# Side-chain swaps in a minibinder against an ArsC family regulator

A glycine, offering only bare backbone, lies in a short loop of the target, an ArsC family transcriptional regulator from Lentilactobacillus. That loop and the nearby helices form the site addressed by a 92-residue minibinder. Every structure here is computed, and so is every gain, loss or tie; nothing is measured.

Target sequence: MINLLVAPSSTSSRKARQWLTEHDLTFRERDIYRRPLRPGEIKQILRLSENGCEDIVATRSNAYKQNKDRLDSLPLSQFIEVLAKHPEMLKRPIIFNDEKLLVGFNDEEIRNFLPRSLRKHNLEILLKKVAN

Starting binder: SKKKKDDDEDEDEDEDDEDDEDDEGLSIEERLARVARLAGRGNAKKYMRHANAVADDYSDPAIREFILALAALLPDVPVRRYNKFVRAVRAR

The binder meets the site mainly through helix 5, where V79, R80, Y82, N83, V86, R87 and R90 make contact. The preceding loop hydrogen-bonds to target L76 and S77, and binder A69 in helix 4 rests against target R47. Each design is made from the best one so far, the parent, and compared with it.

## E29D

Predicted binding is essentially unchanged by E29D. The swap shortens an acidic side chain in binder helix 2 and keeps its charge. Neither version makes a lasting contact with the target, and the parent stays.

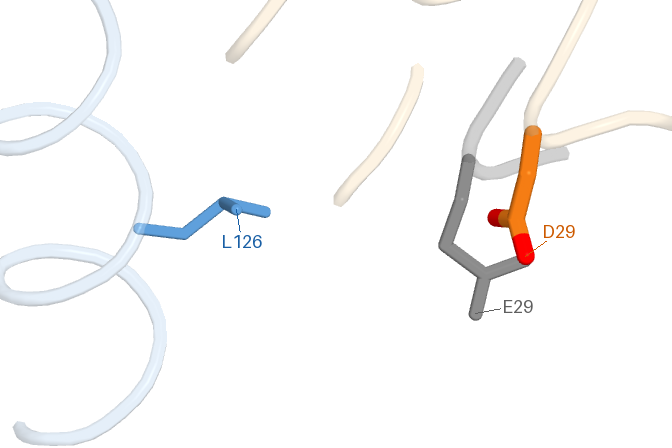
E29D near target L126, with the old side chain in gray, the new one in orange and the target in blue. The close-ups each come from a single predicted structure, whose polar contacts are dashed; a bond that most other predictions lack is treated as absent in the text.

## L32D

L32D is strongly disfavored by the calculation. Binder L32, also in helix 2, has no stable target contact, yet with aspartate the binder cannot be placed reliably. Lost contacts at this position do not explain the result; a charge in place of leucine may disturb the binder's own packing.

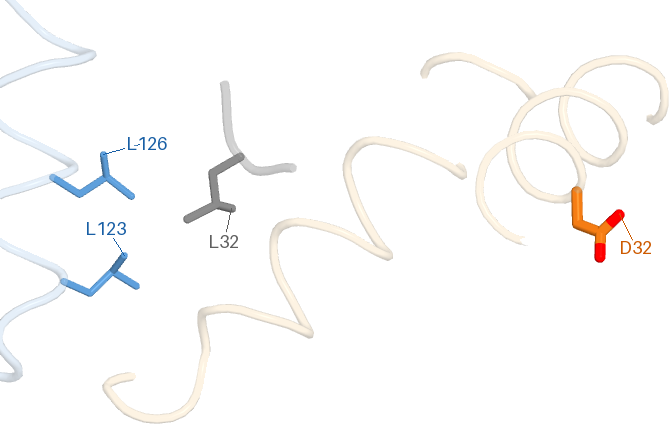
L32D with target L123 and L126.

## L68Y

With L68Y, the modelled interaction gets weaker. Leucine in binder helix 4 only grazes target R47, whereas tyrosine lies against it and hydrogen-bonds to the backbone of target L46 and R47. Binder D76 also gains contacts with target P75, L76 and S77. However, binder A69 leaves target R47, and binder P75 loses its hydrogen bonds to target S77. The ring seems to shift the binder at a cost the new contacts do not repay.

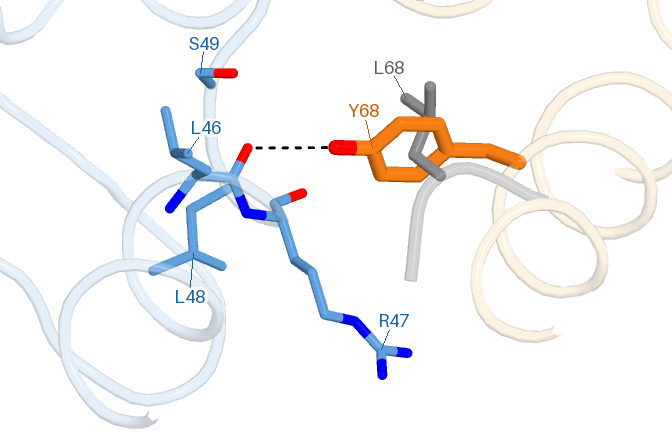
L68Y beside target L46, R47, L48 and S49.

## V79N

V79N is far inferior by the score. Near the start of binder helix 5, valine nestles among target C53, D72, L76 and F79, while its backbone hydrogen-bonds to target D72 and L74. Asparagine gives no dependable binding arrangement. It is similar in size, but its amide is probably costly to bury among largely nonpolar neighbors.

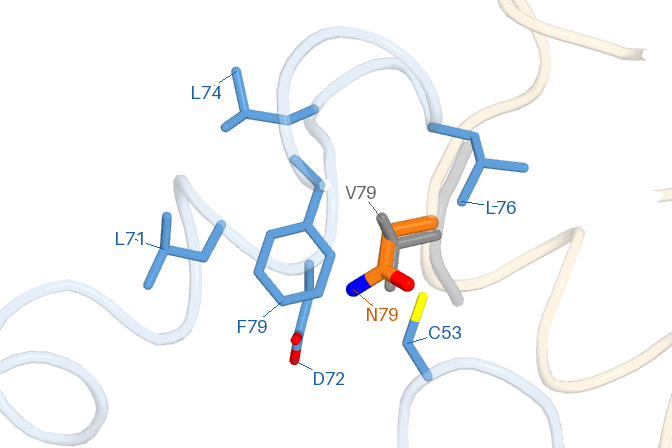
V79N among target C53, D72, L74, L76 and F79.

## V79H

Predicted binding is reduced by V79H. Histidine touches target D72, L74, L76 and F79 and adds a hydrogen bond to the backbone of target L71, but gives up valine's contact with target C53. Binder residues 79 and 80 both lose their backbone pairing with target D72, as binder P75 does with target S77. The ring appears to fit only by displacing the main chain. The starting binder is still the parent.

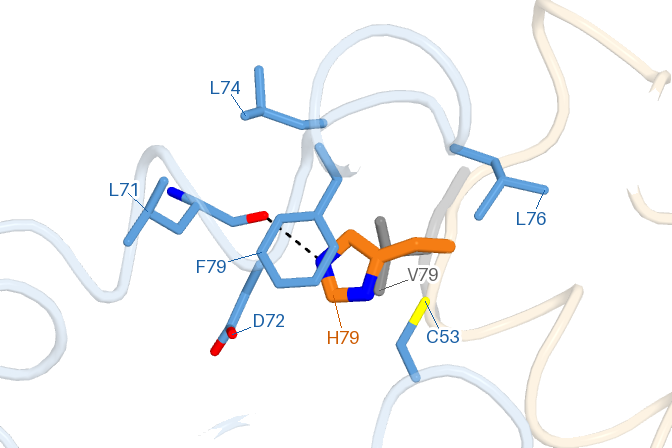
V79H with target C53, L71, D72, L74, L76 and F79.

## D23G

The calculation favors D23G, and this design becomes the parent. The position lies in a loop at the end of the binder's long acidic stretch, and neither residue holds a contact with the target. Glycine removes a charge and frees the backbone, but the interface offers no explanation for the gain.

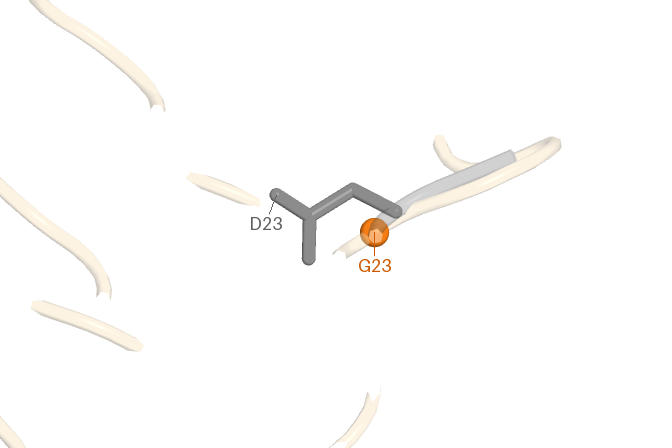
D23G in the binder, with no target residue near enough to draw.

## V86A

V86A makes the modelled interaction much weaker. Valine in binder helix 5 covers target E50, N51 and G52; with alanine, the binder's placement becomes uncertain. Because target G52 has no side chain, close packing there depends on bulk from the binder, and a lone methyl group likely falls short.

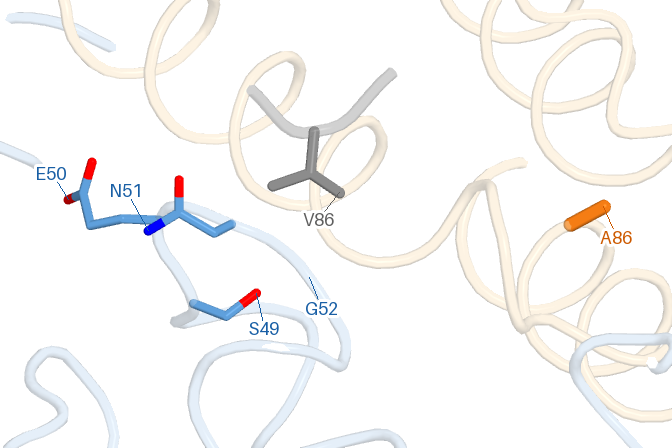
V86A against target S49, E50, N51 and G52.

## Y82M

Predicted binding is sharply reduced with Y82M. The tyrosine, one helical turn from binder V86, spans target L46, G52, C53 and L76, bridging separate stretches of the target chain. The methionine design yields no trustworthy complex. A flexible nonpolar chain apparently cannot stand in for the broad, rigid ring.

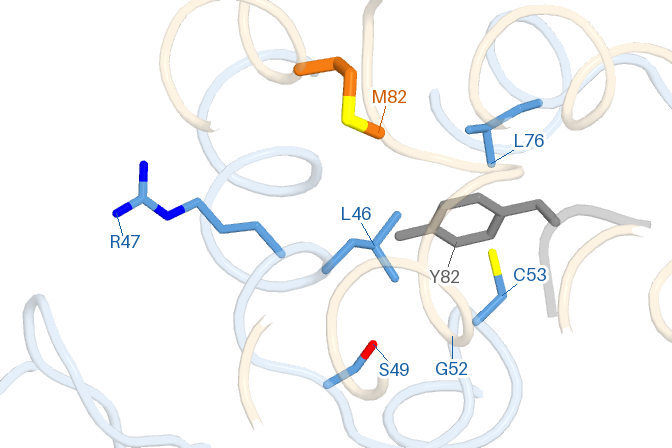
Y82M with target L46, G52, C53 and L76.

## V79K

The calculation heavily disfavors V79K. Valine's fit against target C53, D72, L76 and F79 gives way to a binder with no settled position. Lysine could in principle pair with nearby target E54 or D72, but a long, charged side chain probably suits this compact hollow poorly. The parent keeps valine.

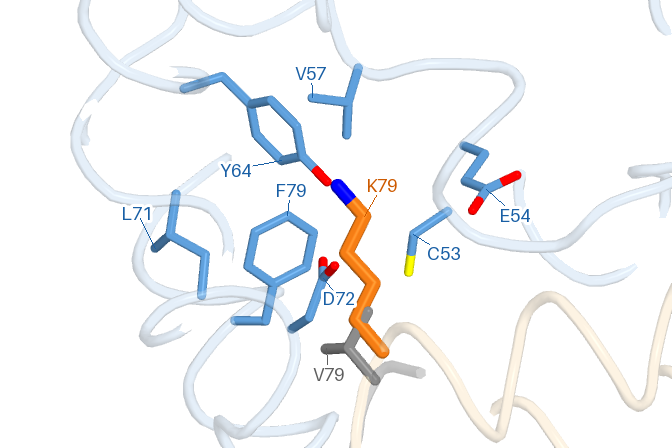
V79K amid target C53, E54, V57, Y64, L71, D72 and F79.

## L73Q

L73Q is superior by the score and joins D23G in the parent. Leucine and glutamine at this position in binder helix 4 both just brush target K43. The difference appears next door, where binder A72 now packs against that lysine. The polar replacement may let the end of the helix settle closer.

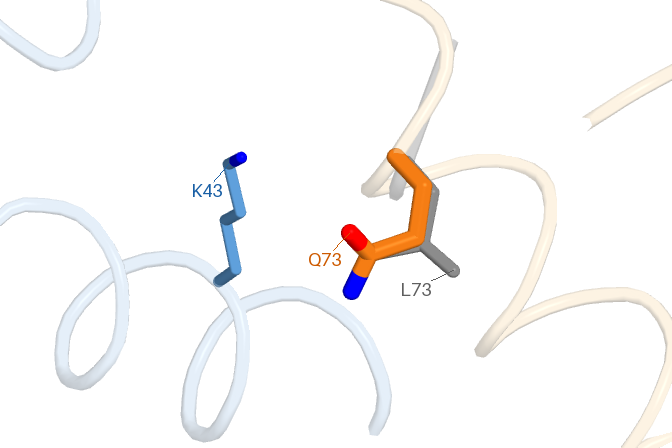
L73Q near target K43.

## Y82F

The modelled interaction weakens with Y82F, so tyrosine stays. Phenylalanine preserves the packing against target L46, G52, C53 and L76, but cannot form the hydrogen bond that tyrosine makes to the target L46 backbone in this parent. Taken with the larger loss for methionine, this suggests that the ring provides the fit and the hydroxyl adds to it.

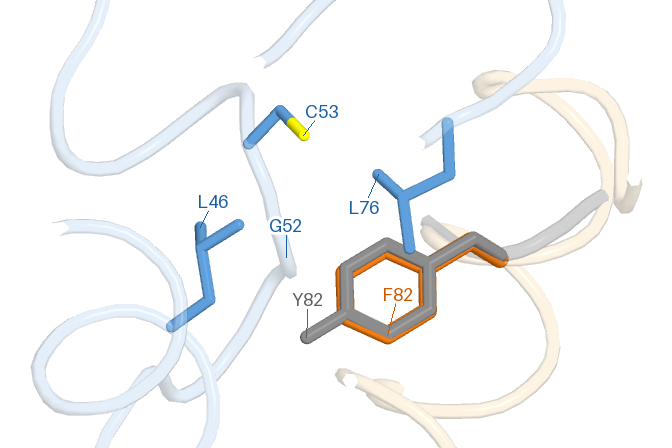
Y82F facing target L46, G52, C53 and L76.

## D6S, Y47F and P78K

Together, D6S, Y47F and P78K improve predicted binding, and all three pass into the parent. Binder positions 6, in a loop, and 47, in helix 3, have no persistent target contact before or after. In the loop leading into helix 5, proline only skims target D72, S73, L74 and P75, while lysine settles against target S73. That contact is a plausible contributor, but no design separates the three swaps.

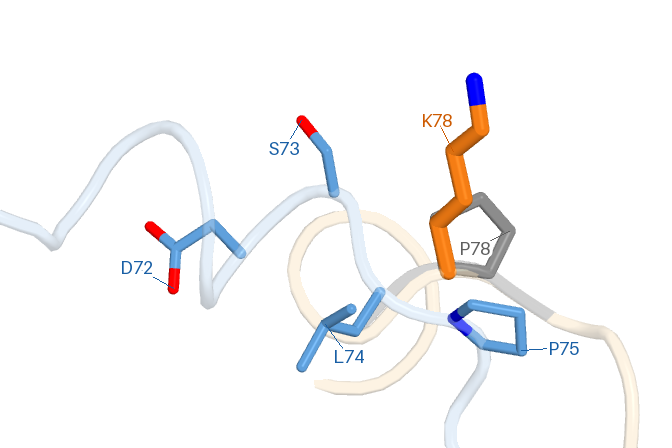
P78K alongside target D72, S73, L74 and P75.

## L68I

By the score, L68I is far inferior to the parent. Isoleucine makes fuller contact with target R47 than leucine does, yet binder P75 loses its backbone pairing with target S77. Tyrosine at this position brings the same trade, so pressing closer to target R47 may pull the binder's loop out of line. The contacts do not show why the loss is so large here.

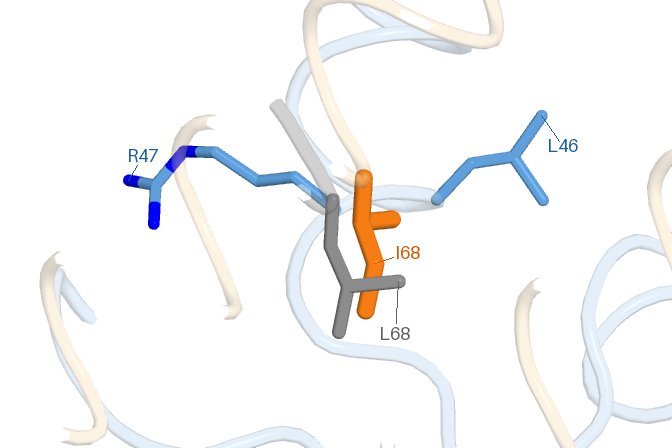
L68I next to target L46 and R47.

## N83R

N83R greatly reduces predicted binding. Asparagine in binder helix 5 sits against target G52 and hydrogen-bonds to the backbone of target C53. Arginine exchanges these contacts for salt bridges with target E54 and D72, and comes close to the like charge of target K68. Packing is also lost between binder A72 and target K43, binder V79 and target C53, and binder V86 and target G52. The salt bridges seem a poor return for that close fit.

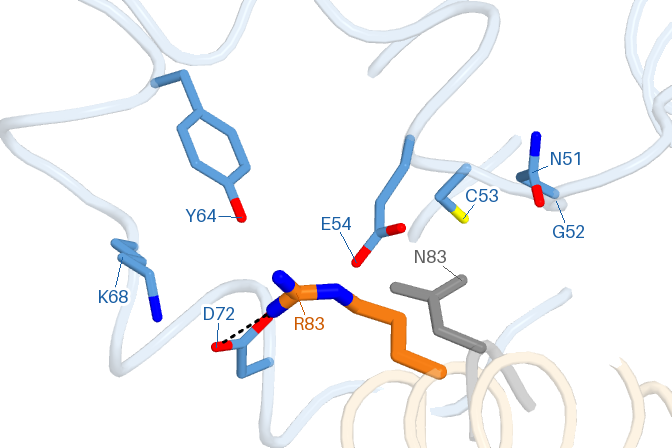
N83R with target G52, C53, E54, K68 and D72.

## V79M

V79M is disfavored by the calculation. Methionine still touches target C53, D72 and F79 and keeps the backbone bond to target L74, but loses contact with target L76. As with histidine, binder residues 79 and 80 no longer pair with the backbone of target D72. Nonpolar character alone appears insufficient, and valine's compact shape probably lets the two main chains meet.

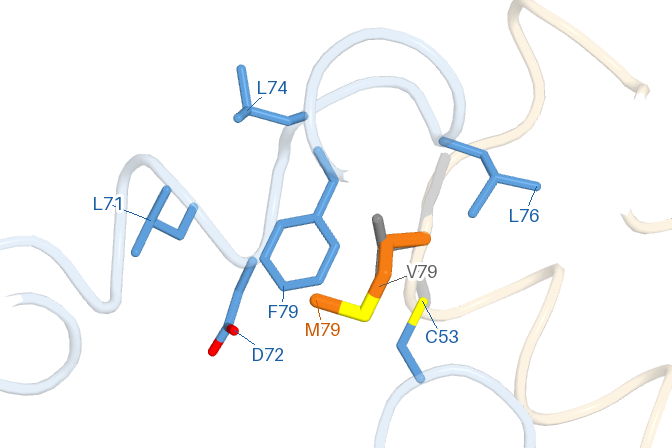
V79M surrounded by target C53, D72, L74, L76 and F79.

## E65S, A69R and R90Q

With E65S, A69R and R90Q combined, the modelled interaction gets much weaker, and none is kept. In binder helix 4, serine loses glutamate's glancing contact with target R47, while the new arginine touches that residue as alanine did. In helix 5, glutamine retains the packing against target E50 and the hydrogen bond to the target S49 backbone, but drops those to target R47 and L48. Either the lost bonds or the more positive surroundings of target R47 could be responsible; their effects cannot be told apart here.

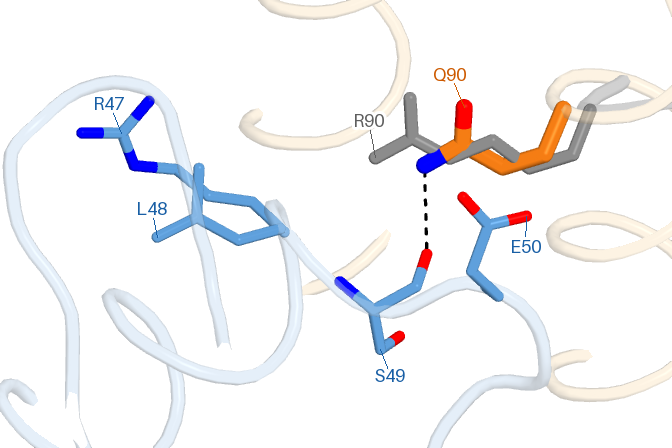
R90Q by target R47, L48, S49 and E50.

## The resulting binder

The best design overall carries D6S, D23G, Y47F, L73Q and P78K. It is far superior to the start by the score, and its interface is predicted with confidence. All the original contact residues of helix 5 remain, and the retained swaps lie at the rim of the interface or away from it.

Final binder: SKKKKSDDEDEDEDEDDEDDEDGEGLSIEERLARVARLAGRGNAKKFMRHANAVADDYSDPAIREFILALAAQLPDVKVRRYNKFVRAVRAR

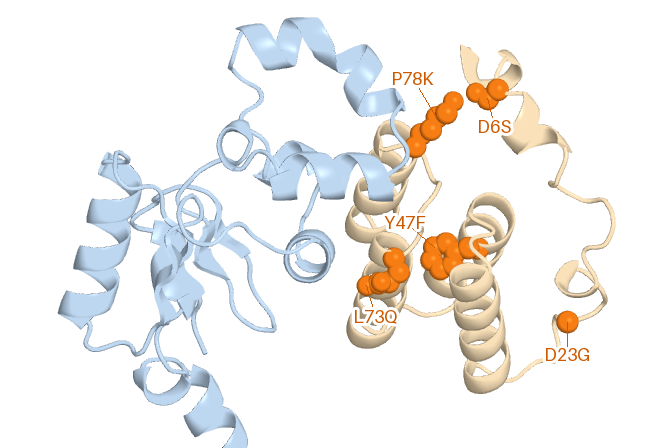
The whole final complex, with the target in pale blue, the binder in pale orange and side chains that differ from the start as orange spheres.

## What this target wants from a binder

The predictions favor a helix fitted closely over target G52 and the adjoining nonpolar patch of L46, C53, L76 and F79. At binder position 79 they prefer compact, nonpolar valine to every larger or more polar residue tried. Position 82 does best with an aromatic ring, preferably tyrosine, although its hydrogen bond to target L46 is not a steady feature of the final model. Position 83 favors a short amide that reaches the target backbone, and position 86 favors valine's bulk over alanine.

Around this core, the favored models pair the backbone of binder P75, V77, V79 and R80 with that of target S77, L76, L74 and D72. Binder R87 forms a salt bridge with target E54, and binder R90 hydrogen-bonds to the backbone of target R47, L48 and S49, though neither arginine is tested alone.

The calculations argue against replacing binder L68 with tyrosine or isoleucine, putting aspartate at binder position 32, or combining E65S, A69R and R90Q. They also repeatedly disfavor swaps that add side-chain contacts at the expense of the backbone pairing or the close packing over the target's glycine loop.